# A minibinder against a Bacteroidota ATPase

The target, an ATPase from Bacteroidota or possibly one domain of it: MSTQNFSYSFSTSKSPEEVYEILINPKNWWIGLHNEIITGKSENVNDEFSFSAGNGAYNSVQKLEEIILNEKIIWEVIESNLTFLKETDEWTGTKISFGISKENDKTKITFTHDGLIPEFECYAGCTGAWSQYLENLDQKLNRQ

The starting minibinder, 65 residues long: QDANFDKLSDEQLLSLIHFAFDMYAQNKDGPDGEYFYQLFIRAFEELFDRYQNEKGGKKKKKKKR

Structure prediction before any mutation:
């Protein structure tokens, strides 16, 4: 029935181009909560970047799988190690994406973690963390 | 499974404690609250046992099975 994903949407007065330039670089939004270290590249399809949080308690590697300039960014999680889980690699094979669209004079941003399902041990923790990062991003993009 | 905690650094354990507390606060009314409470407790106990071992010498006794 539902292989349904975590999803979070918000809007900003910034243009789709401004939003895309921020989102394509995970150092602009996937930071600020748990001592994150991000290394690698996220500019061209097949670029890879590593994400580490909690001083290495939480790790993943993402590969930029698809982009449509100013409209869509999709990364595939190709490795993961959530050290506190029974199955430490639950994220592997899932996809993290942003959709960017114009609605009236605003830009709508939709984050989706495709494959993050309620049956995963990490689901509540991972969706909670996503909510924190995305609420911070929402505030940053809407603060004057 | 608990063996993974004894391989984590003090900083990693502190990070898990912080994360677990934050997630507990967001989820306290459901079954996930208990999971995060236990995650918090397990990380805290490992860190506390390390402090006790440093004060009492070099013995390690965290392998509770």

The site on the target is built largely from loops: Leu33 to Asn35, Gly54 to Gly56, Thr83 to Lys86, and Glu121. A strand supplies Ala57 and Tyr58, and a helical stretch presents Gln132 and the small residues Ala124, Gly125, Gly128 and Ala129. The binder has an N-terminal loop followed by two helices.

All structures and effects on binding described here come from computation, not from experiment. Each step makes a set of replacements in the parent, the best design so far.

## The binder's N-terminal loop and helices

What happens when N4D puts an acid in the N-terminal loop and Q26K puts a base in helix 1?

The starting design has no reliable placement on the target, so neither old residue has known partners. Predicted binding stays about the same. The variant cannot be placed either, and both replacements are dropped.

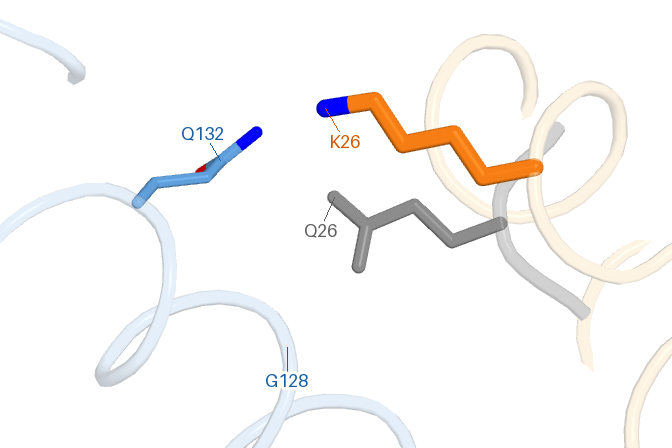
Q26K near target Gly128 and Gln132, with the old side chain gray, the new one orange and target residues blue. Throughout, dashed lines are the polar contacts of just the one model drawn; some don't hold up in repeat predictions, and the text doesn't count them.

How does the design respond to N4Q in the loop and D32T in helix 2?

No contacts can be assigned to binder Asn4 or Asp32. The result is neither a better nor a poorer predicted binder. A longer amide and one less negative charge leave the pose unresolved, and the parent stays.

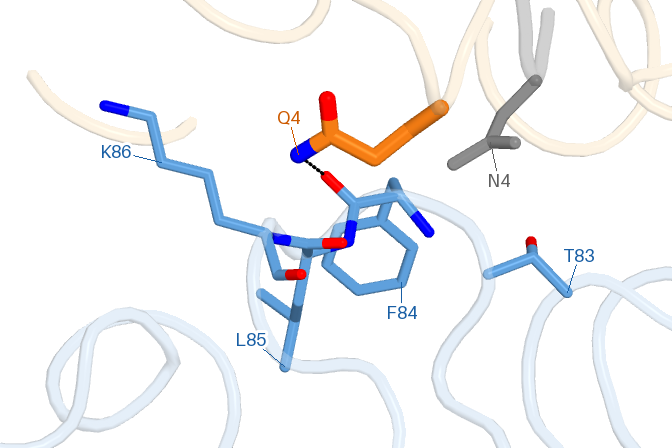
N4Q beside target Thr83, Phe84, Leu85 and Lys86.

What if Q26K is paired with S15Q, also in helix 1?

The partners of binder Ser15 and Gln26 are unknown. This pair makes a poorer predicted binder and is discarded. Since Q26K made little difference alongside N4D, suspicion falls on the larger side chain at position 15, though there is no dependable pose to check.

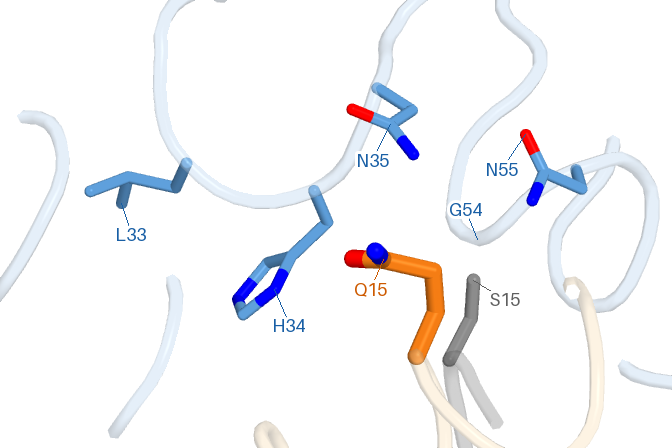
S15Q among target Leu33, His34, Asn35, Gly54 and Asn55.

Does anything change with Q1F at the N-terminus and the shorter amide of Q26N?

Neither glutamine has an established contact. Predicted binding is roughly level with the parent's, so the parent is retained. In the variant, binder Asn26 just grazes target Gln132, while the new Phe1 finds no lasting partner for its ring.

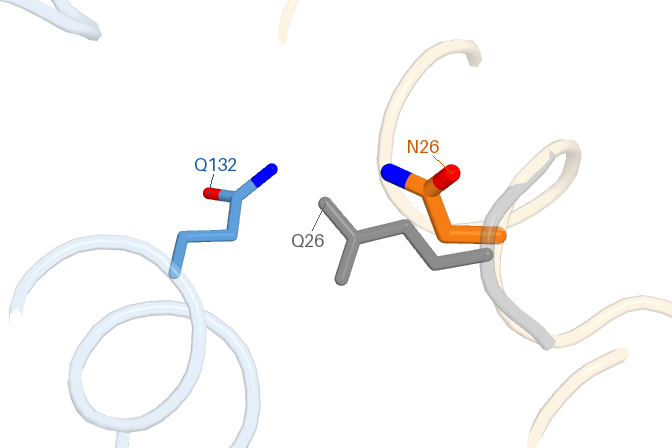
Q26N near target Gln132, with the parent laid onto the variant's pose.

What comes of exchanging a phenylalanine in each helix, through F19P and F36M?

Where the two rings sit on the target is still undefined. The variant is a poorer predicted binder and is set aside. It has no trustworthy pose, but proline lacks the backbone NH used in helical hydrogen bonds, so a disturbed helix 1 is one possible cause.

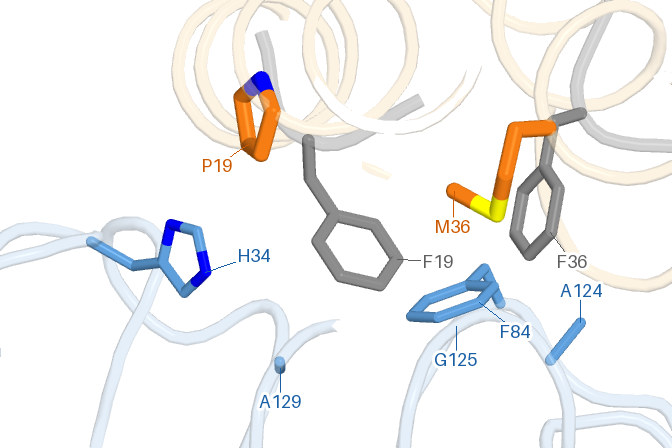
F19P and F36M with target His34, Phe84, Ala124, Gly125 and Ala129.

How does helix 1 fare with more positive charge, from E11R and L16K?

Binder Glu11 and Leu16 have no assignable partners. A poorer predicted binder results, and the parent stands. Placement remains uncertain, so it is only a guess that the charge shift or the lost hydrophobic side chain is responsible.

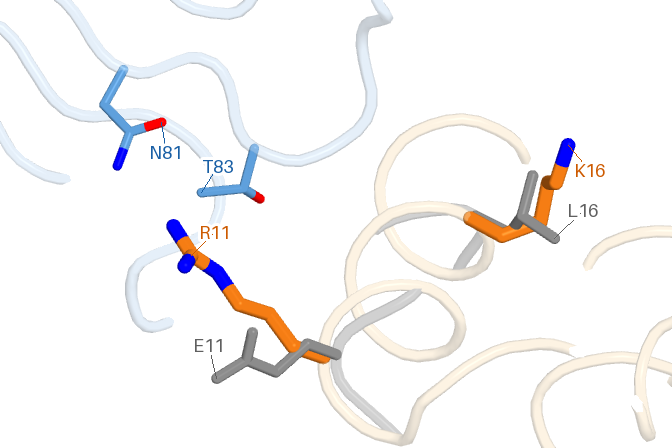
L16K and E11R with target Asn81 and Thr83, the parent laid onto the variant's pose.

What about D2E and A3F in the loop, together with L16I and Q26R in helix 1?

None of the old residues has a defined contact. This design is a far better predicted binder and becomes the parent. It has a definite pose: binder Glu2 lies against target Lys86, Phe3 against target Leu85, and Ile16 against target Ala57 and Phe84. Binder Arg26 rests on target Gln132 and forms a salt bridge with target Glu135. Hydrophobic packing in one area and charge pairing in another plausibly fix the orientation, but no single replacement can take the credit.

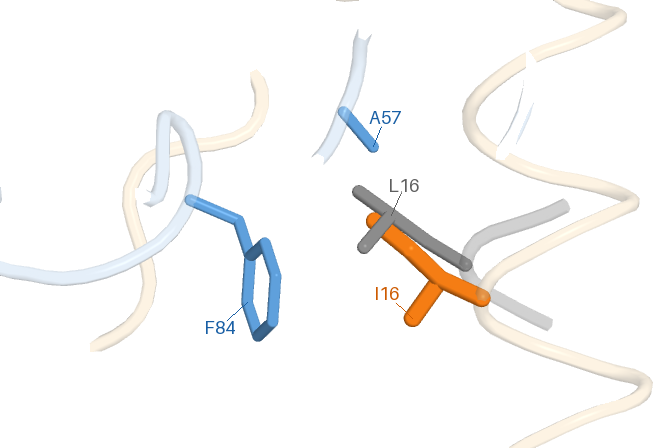
L16I beside target Ala57 and Phe84.

## Target Phe84 and the surrounding surface

What is the effect of N4E in the loop with F36Y in helix 2?

Binder Asn4 shares a backbone-to-backbone hydrogen bond with target Phe84, and binder Phe36 covers target Ala124 and Gly125. The pair gives a much poorer predicted binder and is not kept. The defined pose disappears. A charge may sit badly beside the hydrophobic target loop, or the added hydroxyl may crowd the target helix.

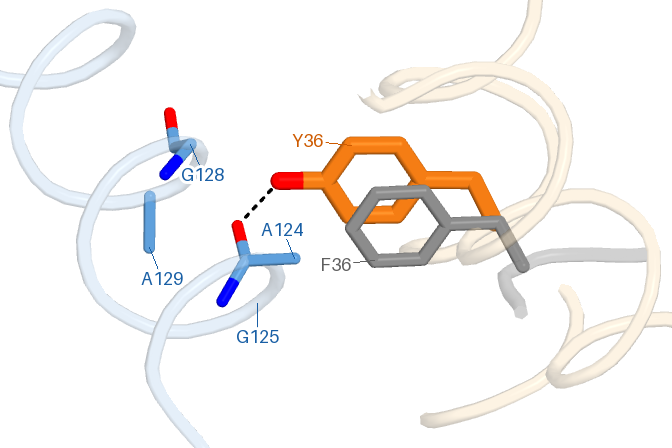
F36Y facing target Ala124, Gly125, Gly128 and Ala129.

And if position 4 takes a ring, N4Y, along with Q52R in helix 2?

Binder Asn4 offers only its backbone bond, and Gln52 has no consistent contact. The variant is a better predicted binder, and both replacements carry forward. Binder Tyr4 keeps the bond and also lies against target Phe84, Leu85 and Lys86, while Arg52 finds no steady partner. The ring is therefore the likelier contributor, since its broad face can cover nonpolar groups, including a lysine's carbon chain.

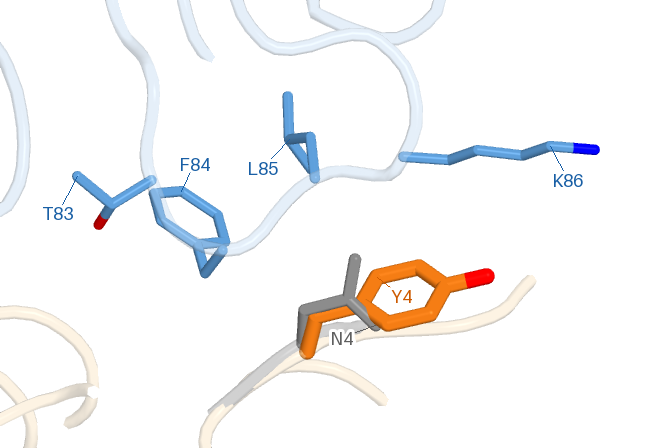
N4Y alongside target Thr83, Phe84, Leu85 and Lys86.

Does it matter if I16L restores leucine while F48V trims helix 2?

Binder Ile16 touches target Ala57 and Phe84, whereas Phe48 makes no regular contact. This is a poorer predicted binder, so the parent remains. Binder Leu16 keeps target Phe84 but loses Ala57, and binder Leu8 now also reaches Phe84. Isoleucine's shape may fit better, although F48V could affect the binder's own fold.

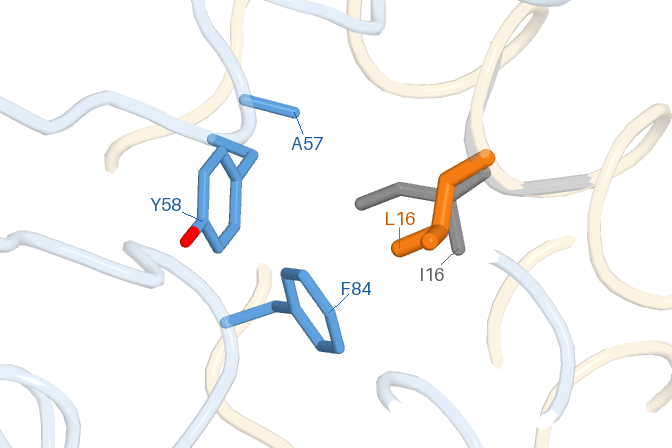
I16L with target Ala57, Tyr58 and Phe84.

What follows from making F5H, E11H, M23R and Y35R at once?

All four positions meet the target: binder Phe5 at target Phe84, Glu11 at target Asn55, Met23 at target Gly128 and Gln132, and Tyr35 at target Ala124. The outcome is a far poorer predicted binder, which is dropped. No reliable pose survives. Burying arginines against glycine and alanine, which offer no countercharge, is probably costly, but the histidines may contribute too.

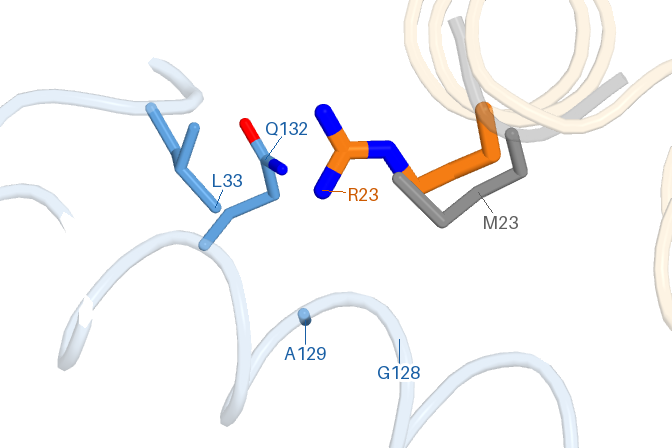
M23R near target Leu33, Gly128, Ala129 and Gln132.

How does Y4R do in combination with I16L?

Binder Tyr4 spans target Phe84 to Lys86, and Ile16 bridges target Ala57 and Phe84. The replacements yield a poorer predicted binder and are left behind. Binder Arg4 preserves the backbone bond and packing with target Phe84 but lets go of Leu85 and Lys86. Binder Leu16 again loses target Ala57 as Leu8 gains target Phe84. Reduced packing at either position could account for the decline.

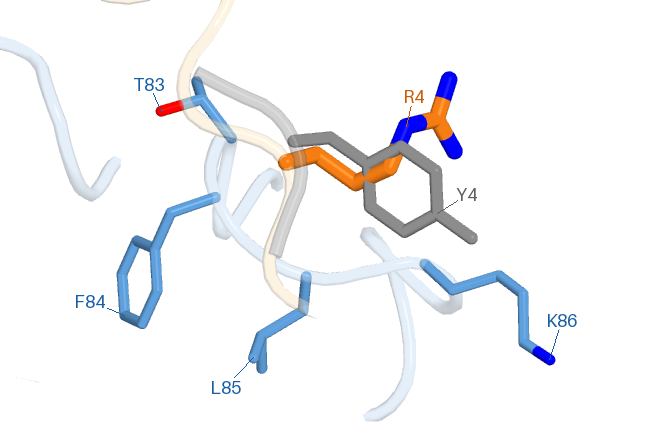
Y4R next to target Thr83, Phe84, Leu85 and Lys86.

What if I16L comes instead with R50V in helix 2?

Binder Ile16 contacts target Ala57 and Phe84, while Arg50 has no stable target partner. The design is a poorer predicted binder than the parent, which stays. This time Leu16 retains both partners, so the contacts do not explain the result. Its presence in three poorer variants suggests a preference for isoleucine, though I16L is never tested alone.

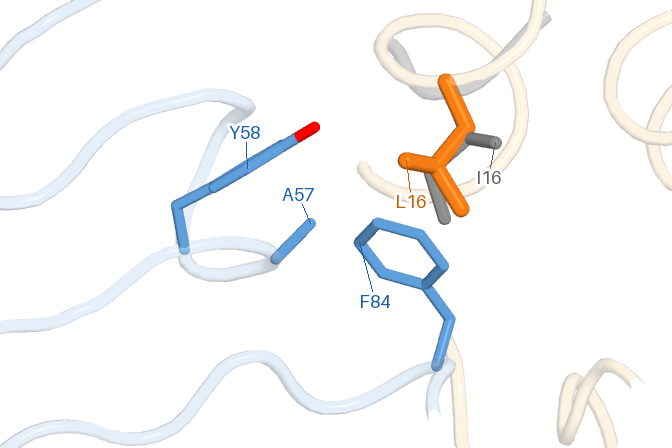
I16L facing target Ala57, Tyr58 and Phe84.

How do the polar replacements Y4E and L39Q affect the design?

Binder Tyr4 and Leu39, from the loop and helix 2, converge on target Phe84, and Tyr4 also covers target Leu85 and Lys86. The variant is a much poorer predicted binder and is rejected. It can no longer be placed with confidence. Glutamate and glutamine both favor water, so they probably undo the nonpolar enclosure around the target's ring.

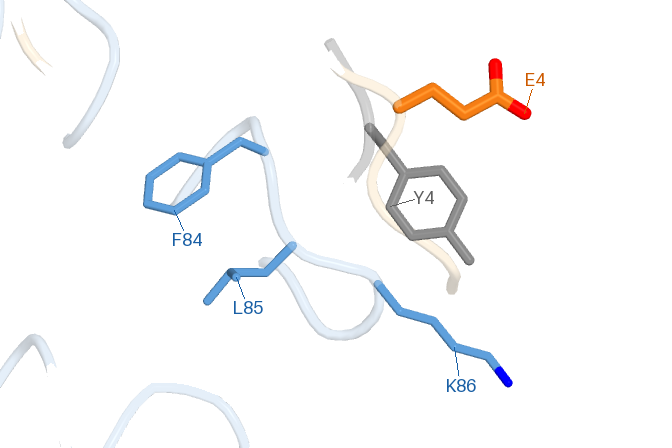
Y4E with target Phe84, Leu85 and Lys86, the variant laid onto the parent's pose.

## The target helix and neighboring loops

What do Q1H at the N-terminus and F19Y in helix 1 bring?

Binder Gln1 hydrogen-bonds to target Glu121, and Phe19 sits against target His34, Gly125 and Ala129. Together they make a poorer predicted binder, and neither is kept. Binder Tyr19 holds the same packing and adds a hydrogen bond to the backbone of target Gly125, while His1 has no lasting contact. The new bond may not repay the lost one, or the cost of taking a hydroxyl out of water.

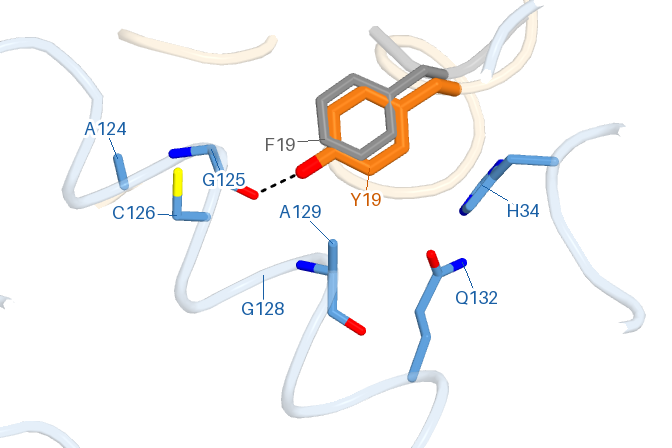
F19Y among target His34, Ala124, Gly125, Cys126, Gly128, Ala129 and Gln132.

Where do F5Y, E11Q, I16T and D32N lead?

Binder Phe5 and Ile16 both touch target Phe84, with Ile16 also on target Ala57. Binder Glu11 meets target Asn55, and Asp32 meets target Ala124. A far poorer predicted binder emerges, leaving the parent in place. The pose becomes uncertain. Two new hydroxyls near target Phe84 may spoil its hydrophobic surroundings, but the removal of two negative charges could also matter.

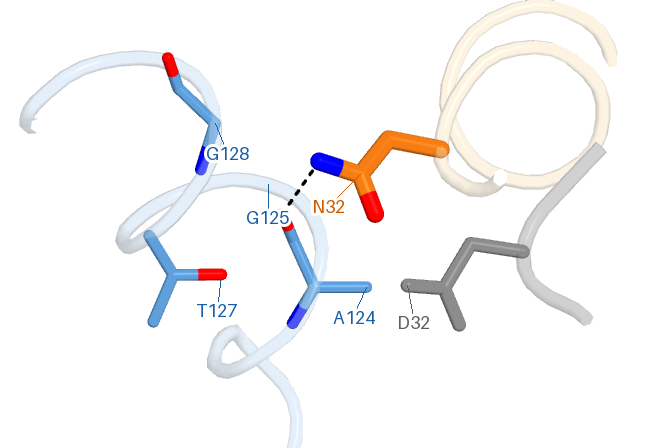
D32N near target Ala124, Gly125, Thr127 and Gly128.

What happens with three tyrosines, F3Y, L8Y and Q12Y, plus R26P?

Binder Phe3 rests on target Leu85, and Leu8 on target Thr83. Binder Gln12 lies along target Asn55 to Ala57, hydrogen-bonding to the Asn55 backbone, and Arg26 engages target Gln132 and Glu135. This much poorer predicted binder is discarded. It has no dependable placement. Proline cannot form the salt bridge and may distort helix 1, while rings at positions 8 and 12 may be too bulky.

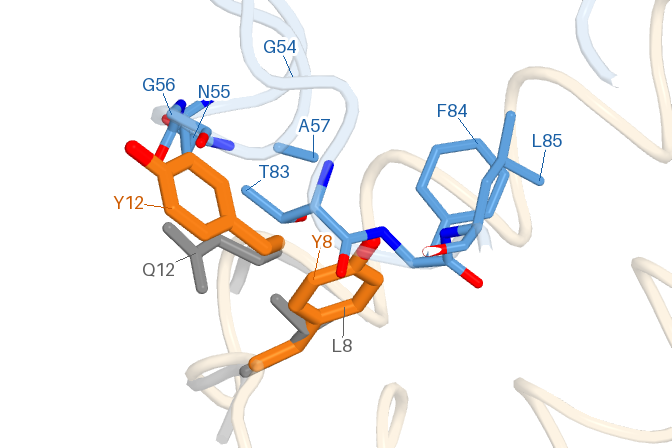
Q12Y and L8Y with target Gly54 to Ala57 and Thr83 to Leu85, the variant laid onto the parent's pose.

How does the binder take a shorter acid, E11D, with a branched side chain, F36I?

Binder Glu11 leans on target Asn55, and Phe36 on target Ala124 and Gly125. The variant is a far poorer predicted binder and goes no further. Binder Asp11 hydrogen-bonds through its backbone to target Asn55, but Ile36 only brushes target Gly125. Binder Arg26 trades its salt bridge with target Glu135 for a hydrogen bond to target Gln132. Isoleucine may cover this flat patch less well than a ring, though E11D could share the blame.

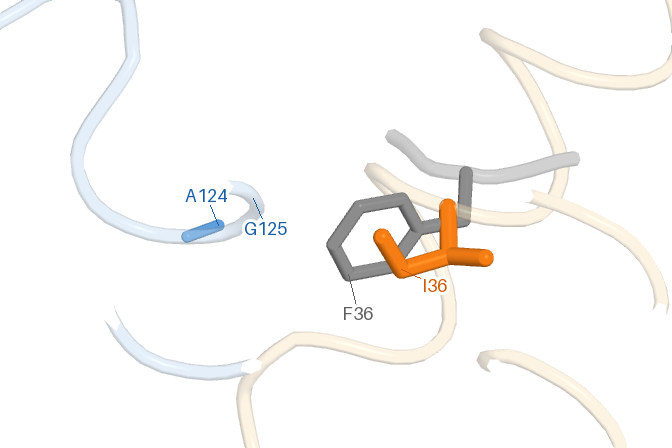
F36I opposite target Ala124 and Gly125.

What about F36H, with K28P in the loop between the binder's helices?

Binder Phe36 lies over target Ala124 and Gly125, and Lys28 has no persistent contact. The result is a better predicted binder and becomes the parent. Binder His36 touches only target Gly125, and Pro28 has no steady partner.

Elsewhere, binder Phe3 gains target Phe84, and Ser15 gains hydrogen bonds to target His34 and Asn35. Binder Gln12 gives up target Gly56, and Phe19 gives up target Gly125 and Ala129. A smaller flat ring may let the binder settle differently, and proline may stiffen the connecting loop, but their effects cannot be separated.

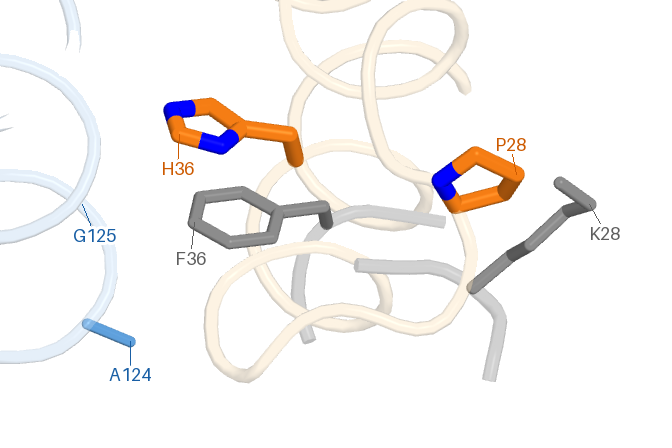
F36H and K28P with target Ala124 and Gly125.

## The whole interface

Which design comes out best?

It carries D2E, A3F, N4Y, L16I, Q26R, K28P, F36H and Q52R. It is a far better predicted binder than the start, with a confidently modelled interface.

Its sequence: QEFYFDKLSDEQLLSIIHFAFDMYARNPDGPDGEYHYQLFIRAFEELFDRYRNEKGGKKKKKKKR

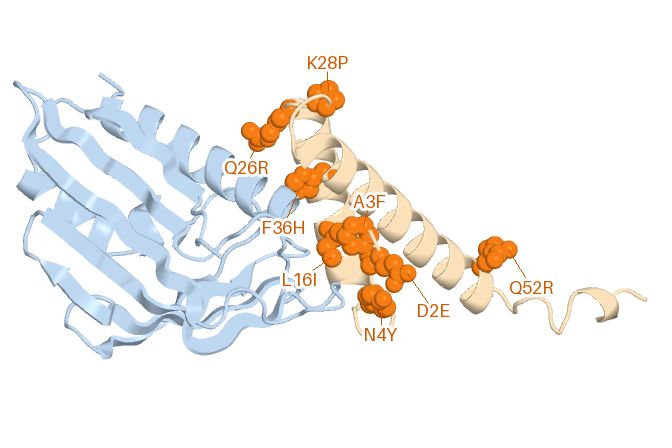
The final complex, with the target pale blue, the binder pale orange and side chains that differ from the start as orange spheres.

What does this target want from a binder?

The predictions favor a hydrophobic enclosure for target Phe84, made from binder Phe3, Tyr4, Phe5, Ile16 and Leu39, with Leu8 on neighboring target Thr83. An aromatic residue at position 4 adds packing to a backbone hydrogen bond, and isoleucine appears preferable to leucine at 16.

Along helix 1, the best model matches polar with polar: binder Gln12 bonds to target Asn55, the small Ser15 to target His34 and Asn35, and Arg26 to target Gln132. Binder Gln1 adds a bond to target Glu121, while nonpolar Phe19 and Met23 cover target Leu33. The small residues of the target helix are met by binder Asp32 and the flat rings of Tyr35 and His36.

Because replacements always come in groups, the cautions are inferences. The predictions disfavor charged or small polar side chains in the cluster around target Phe84, arginines facing the target's glycine-rich helix, tyrosine or isoleucine at binder position 36, and proline within helix 1, although the connecting loop accommodates one.